The target is Cas8c/Csd1, a subtype I-C CRISPR-associated protein from Lachnospiraceae. Its site is a helix bearing exposed leucines, together with residues near the N-terminus. The binder is an 80-residue minibinder. All structures and binding outcomes here are computed, and none is measured.

Target sequence: MSLNEESRNRDYLYGRLLAMADRIEYRTFDRDEDGKRVTNAKRYMNAFAQHPYQTWKVLEERIQPYLQKLDIKERNSYNKTLDEIYELFDEKEFTNNDRLEGLYLLGYHSQSYELKYRPKKAEEEKE

Starting binder: MSERFAGANPADVAALLVLMQVLRGPDGPERFARLYQQGVAAGIINPRRFLRLLRRVRDEASPEERELYDRAIRIVESLQ

Computed backbone of the complex, before any changes:
């Protein structure tokens, strides 16, 4: 998996945050809800692209109850990834509310792909 | 349509899928080129590796899709 985890590009990093918000909520859906519910990340995606800082403040708040519904191991993993993304942001870039350009799509899809395939480290589950 | 991405770098596959979707949309060639250049400048897209993937996918594509991949290849080559 070659998500560019070292990139400090603002738009790419915001794309990664959006994918995290989408995944956290999606992971709480019951099986029969899959394909029928829309996450807050998808609902606010256009607003996020236009006003990333302001919209992220809303999304960050909205995902907290979902994060608490996850088991502790999964929750800790997502919190660790969120912290890694925040660490890569320059403070001025994090508060820069200017609209995102296309690199946020690369960040979004790369992070989403990583989340689907990374948690399958089977050797830890066997123990 | 079968997915013929076996052995490919997964980040390149993600970039390919996003860029081809952009190419299909409004102002496709211009938006493709801009996003590709941004990805290269940011170190997210490796130009030679990405072009190799494009050519491989184009060679295996159905006739209906081959023209779209040819267009993508021409854009990438013009930006080298």

At the start, the binder's first helix sets P10 against target Y113, and V18 against target L105, L106 and H109. In helix 2, L35 meets target G102 and L103, while Q38 hydrogen-bonds to target E101. The following loop adds I44 and I45. Each mutant is made from, and compared with, the best design so far, called the template.

## Position 44

I to N at position 44 is a large predicted loss. This loop isoleucine nestles against target Y12 and L103, whereas the mutant cannot be placed reliably. A polar amide is probably a poor partner for that hydrophobic pair.

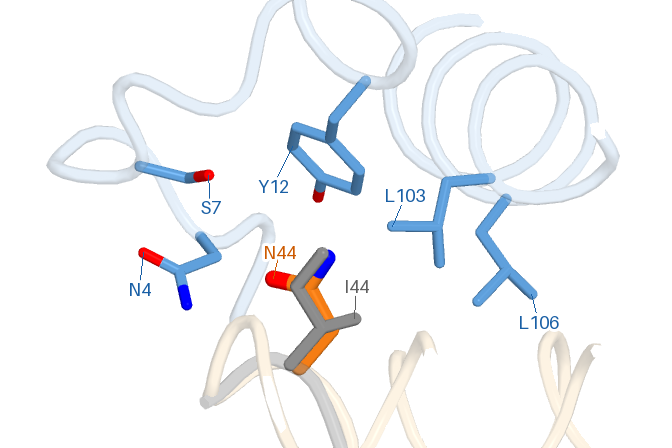
I to N at position 44, overlaid on the template's pose, with the old side chain gray, the new one orange and target residues, including Y12 and L103, blue. These views use one predicted model apiece and draw its polar contacts as dashes; the text goes by what most predictions agree on, which may be fewer bonds.

## Position 35

With L to Y at position 35, the binder underperforms in silico. The helix 2 leucine covers target G102 and L103; tyrosine leaves the docking uncertain. Glycine lets a neighboring side chain approach the target backbone closely, and the ring may fit that space poorly.

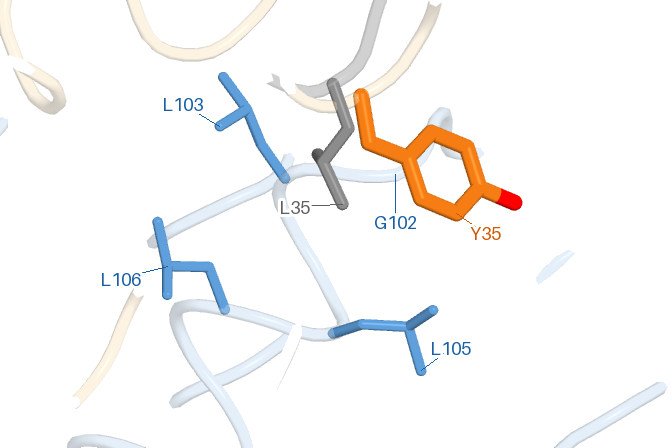
L to Y at position 35, beside target G102, L103, L105 and L106.

## Position 35, methionine

L to M at position 35 is also predicted to bind worse. No dependable arrangement replaces the leucine's contacts with target G102 and L103. Methionine is hydrophobic but unbranched and flexible, which suggests that shape matters too.

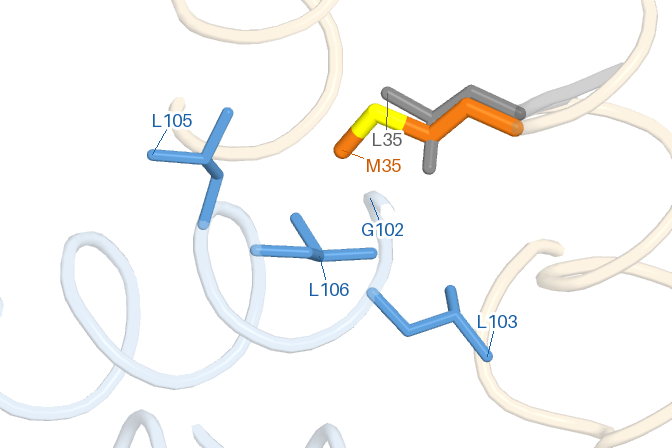
L to M at position 35, near target G102, L103, L105 and L106.

## Position 46

N to K at position 46 outperforms the template in silico and is carried forward. Neither side chain at this loop position keeps a lasting contact with the target, so the contacts do not explain the gain.

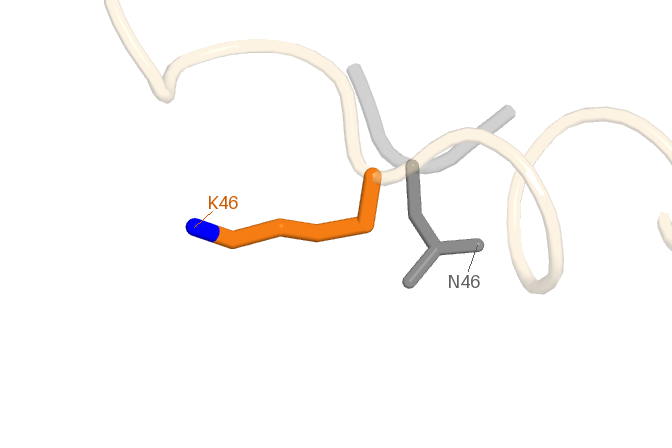
N to K at position 46, with no target residue near enough to draw.

## Position 15

A to I at position 15 is predicted to be very harmful. The helix 1 alanine only grazes target L106, and with isoleucine the model finds no convincing complex. Light contact need not mean spare room.

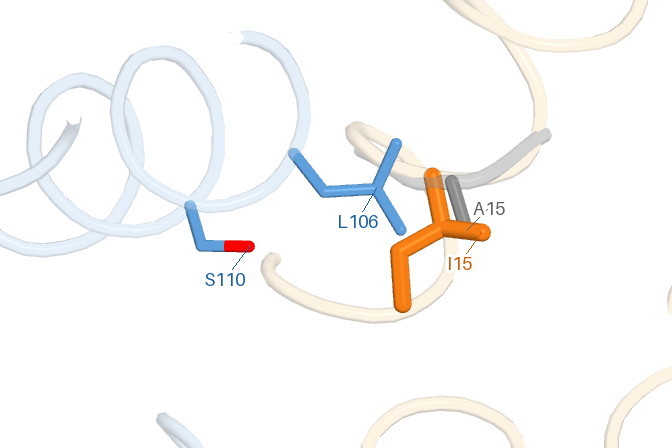
A to I at position 15, overlaid on the template's pose, with target L106 and S110.

## Position 15, tryptophan

A to W at position 15 makes the design far less likely to bind, by the model. Alanine's light touch on target L106 again gives way to an uncertain placement. Both larger residues probably crowd the interface.

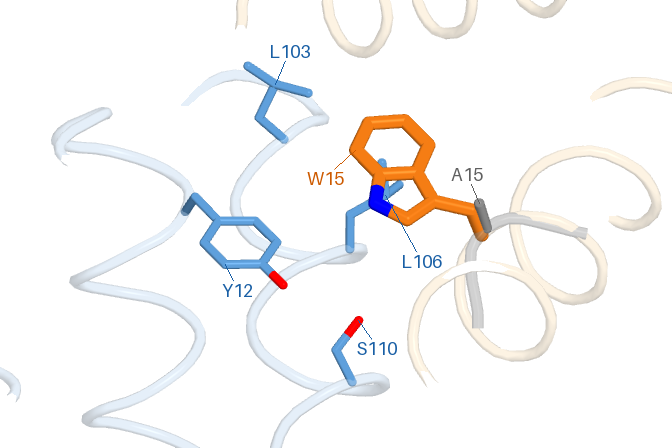
A to W at position 15, overlaid on the template's pose, with target Y12, L103, L106 and S110.

## Position 14

For A to N at position 14, the predicted loss is large. Alanine in helix 1 rests on target H109 and S110, while the mutant has no well-defined binding mode. The amide may be too bulky where the helices meet.

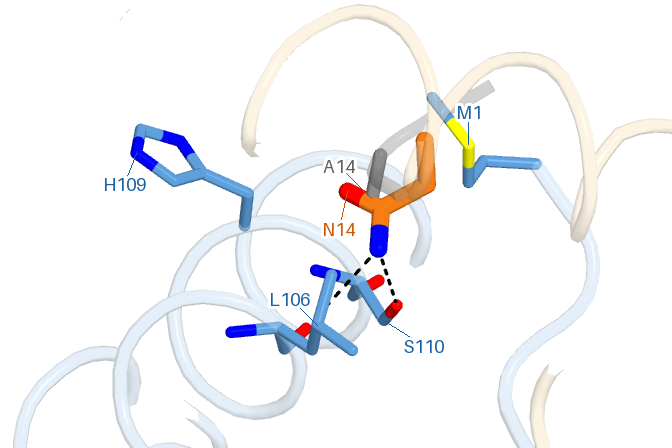
A to N at position 14, among target M1, L106, H109 and S110.

## Position 38

Q to T at position 38 underperforms badly in silico. From helix 2, glutamine lies against target L103 and hydrogen-bonds to E101; the mutant does not dock convincingly. Shorter, beta-branched threonine may lack the reach or suit the helix less well.

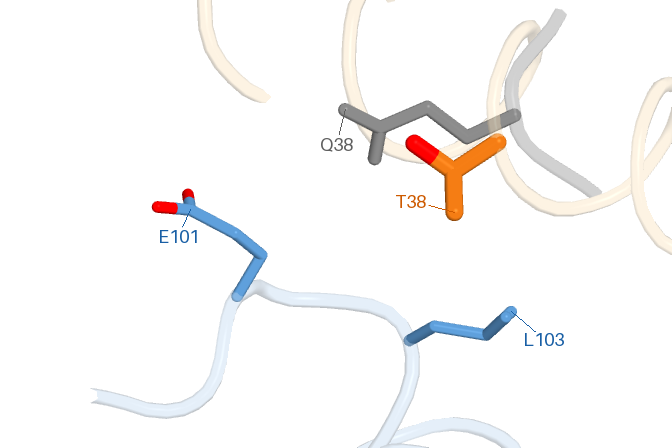
Q to T at position 38, with target E101 and L103.

## Position 14, glycine

A to G at position 14 is predicted to bind far better, and this mutant becomes the template. Where alanine presses on target H109 and S110, glycine merely brushes them and L106. Elsewhere, binder F5 gains contact with target Y113, and binder P10 gains a backbone hydrogen bond to target S110 and packing against E114. Binder Q38 loses its bond to target E101. Removing the methyl group plausibly lets the start of helix 1 settle closer.

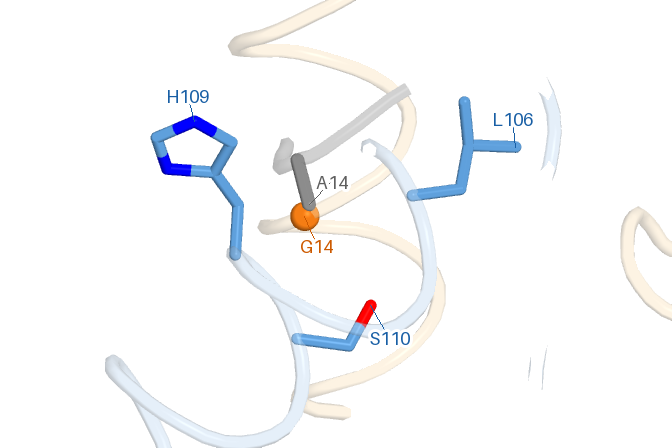
A to G at position 14, facing target L106, H109 and S110.

## Position 14, threonine

G to T at position 14 is a predicted loss. Threonine contacts target H109 and S110 more fully and hydrogen-bonds to S2, but the binder shifts. Its R34 and Q38 engage target E101 and its P10 meets target S2, while the F5 and P10 contacts gained with glycine vanish. Those appear to be worth more than their replacements.

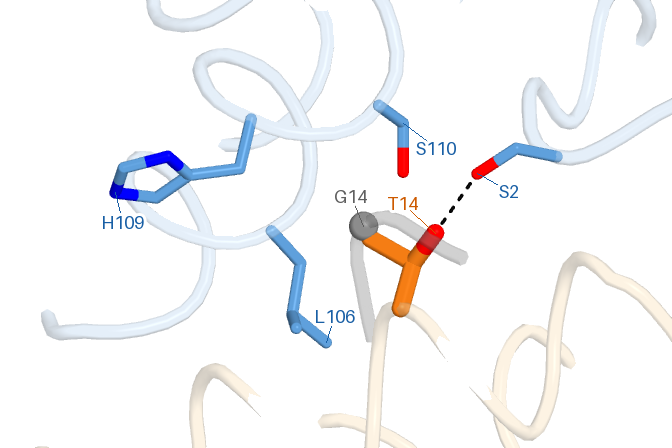
G to T at position 14, with target S2, L106, H109 and S110.

## Position 42

After A to V at position 42, the design is predicted to bind much worse. This helix 2 position trades contact with target N9 for target L103, and binder L35 loses touch with L103. Valine's extra bulk may disturb the neighboring packing.

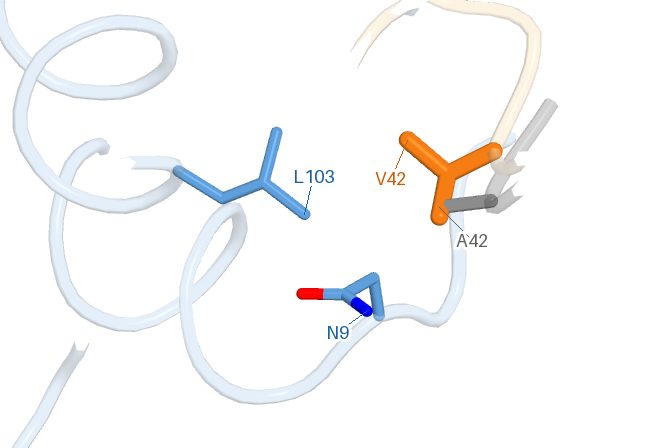
A to V at position 42, near target N9 and L103.

## Position 35, valine

L to V at position 35 is predicted to be strongly harmful. The template's leucine spans target G102, L103 and L106, while valine yields no trustworthy complex. It is probably too short to cover this patch.

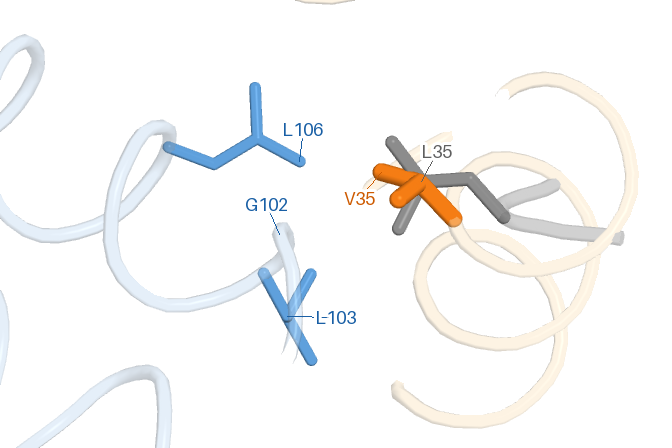
L to V at position 35, opposite target G102, L103 and L106.

## Position 17

L to I at position 17 brings a predicted gain and joins the template. Leucine has no consistent target partner, but isoleucine leans on target H109, perhaps because its earlier branch puts carbon nearer the ring. Beyond this helix 1 position, binder A11 now touches target E6, binder R49 forms a salt bridge with E6, and binder I44 reaches target S7. Binder L35 releases target L103.

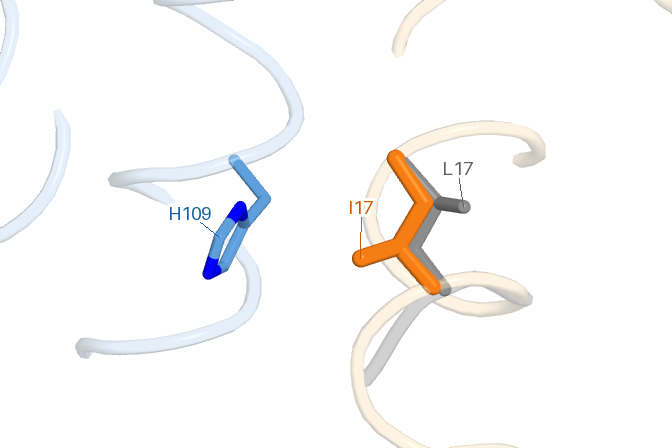
L to I at position 17, beside target H109.

## Position 42, asparagine

By the model, A to N at position 42 leaves the binder much less likely to bind. Alanine skims target S7, N9 and L103; with asparagine, the binder's position is unresolved. Taken with valine, this points to limited space whatever the polarity.

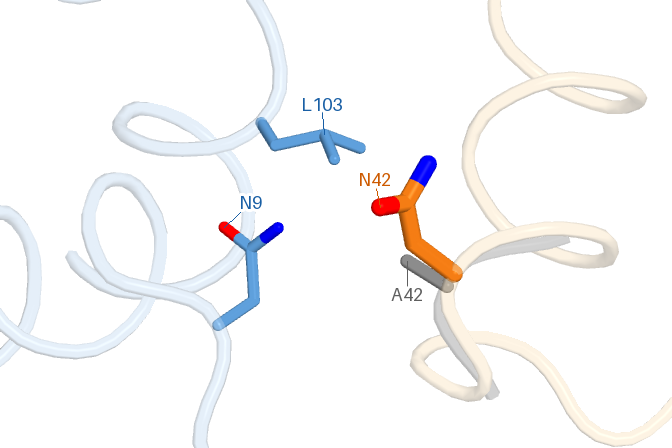
A to N at position 42, overlaid on the template's pose, with target N9 and L103.

## Position 14, aspartate

G to D at position 14 underperforms by a wide margin in silico. Aspartate keeps glycine's faint contacts and brushes target S2, but the binder moves. As with threonine, its R34 and Q38 engage target E101 while the F5 and P10 gains disappear. Binder L35 also regains target L103. A poorly paired charge may add to the cost of bulk.

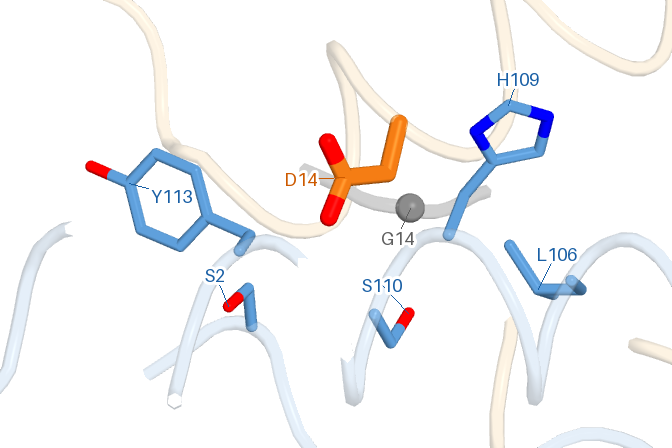
G to D at position 14, among target S2, L106, H109, S110 and Y113.

## Position 18

V to T at position 18 is predicted to be harmless, without a clear gain, so the template keeps valine. In helix 1, the similarly shaped threonine retains target L105 and L106, loses H109 and hydrogen-bonds to the L105 backbone. Binder L35 regains target L103. These changes seem to balance.

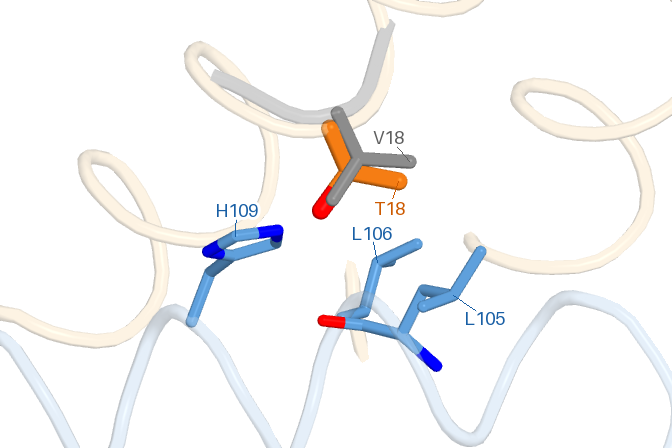
V to T at position 18, against target L105, L106 and H109.

## Final template

The best design carries three substitutions: A to G at position 14, L to I at position 17 and N to K at position 46. It is predicted to bind far better than the start, with a confidently modelled interface.

Final binder: MSERFAGANPADVGALIVLMQVLRGPDGPERFARLYQQGVAAGIIKPRRFLRLLRRVRDEASPEERELYDRAIRIVESLQ

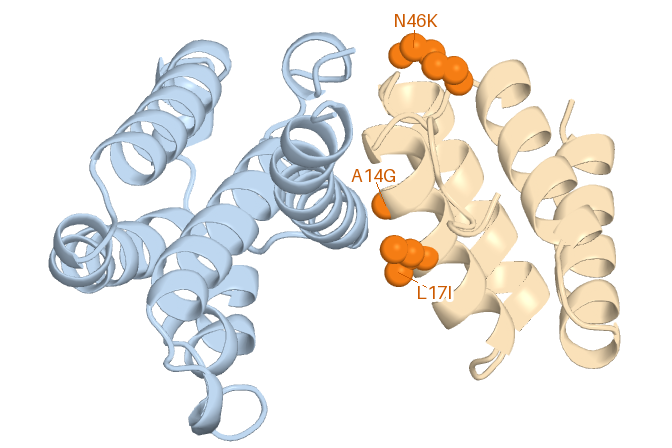
The final complex, with the target pale blue, the binder pale orange and side chains that differ from the start as orange spheres.

## What this target wants

The predictions favor a first helix lying close against the target. Glycine is the best residue tried at binder position 14, apparently allowing the backbone at P10 and A11 to hydrogen-bond with target S110. Binder F5, P10 and V13 gather around target Y113, and binder I17 meets target H109. Position 18 accepts valine or threonine against target L105 and L106.

They also favor well-fitted hydrophobic side chains farther along the binder: leucine at 35 over target G102 and L106, and isoleucine at 44 against target S7, Y12 and L103. Binder I45 on target L106 and binder R49 paired with target E6 add contacts, though neither is varied. Lysine is preferred to asparagine at 46 for no evident reason. Glutamine is preferred to threonine at 38, although its bond to target E101 is absent from the final design.

The predictions argue against adding a side chain at 14, enlarging the alanines at 15 and 42, reshaping the leucine at 35 or putting a polar amide at 44.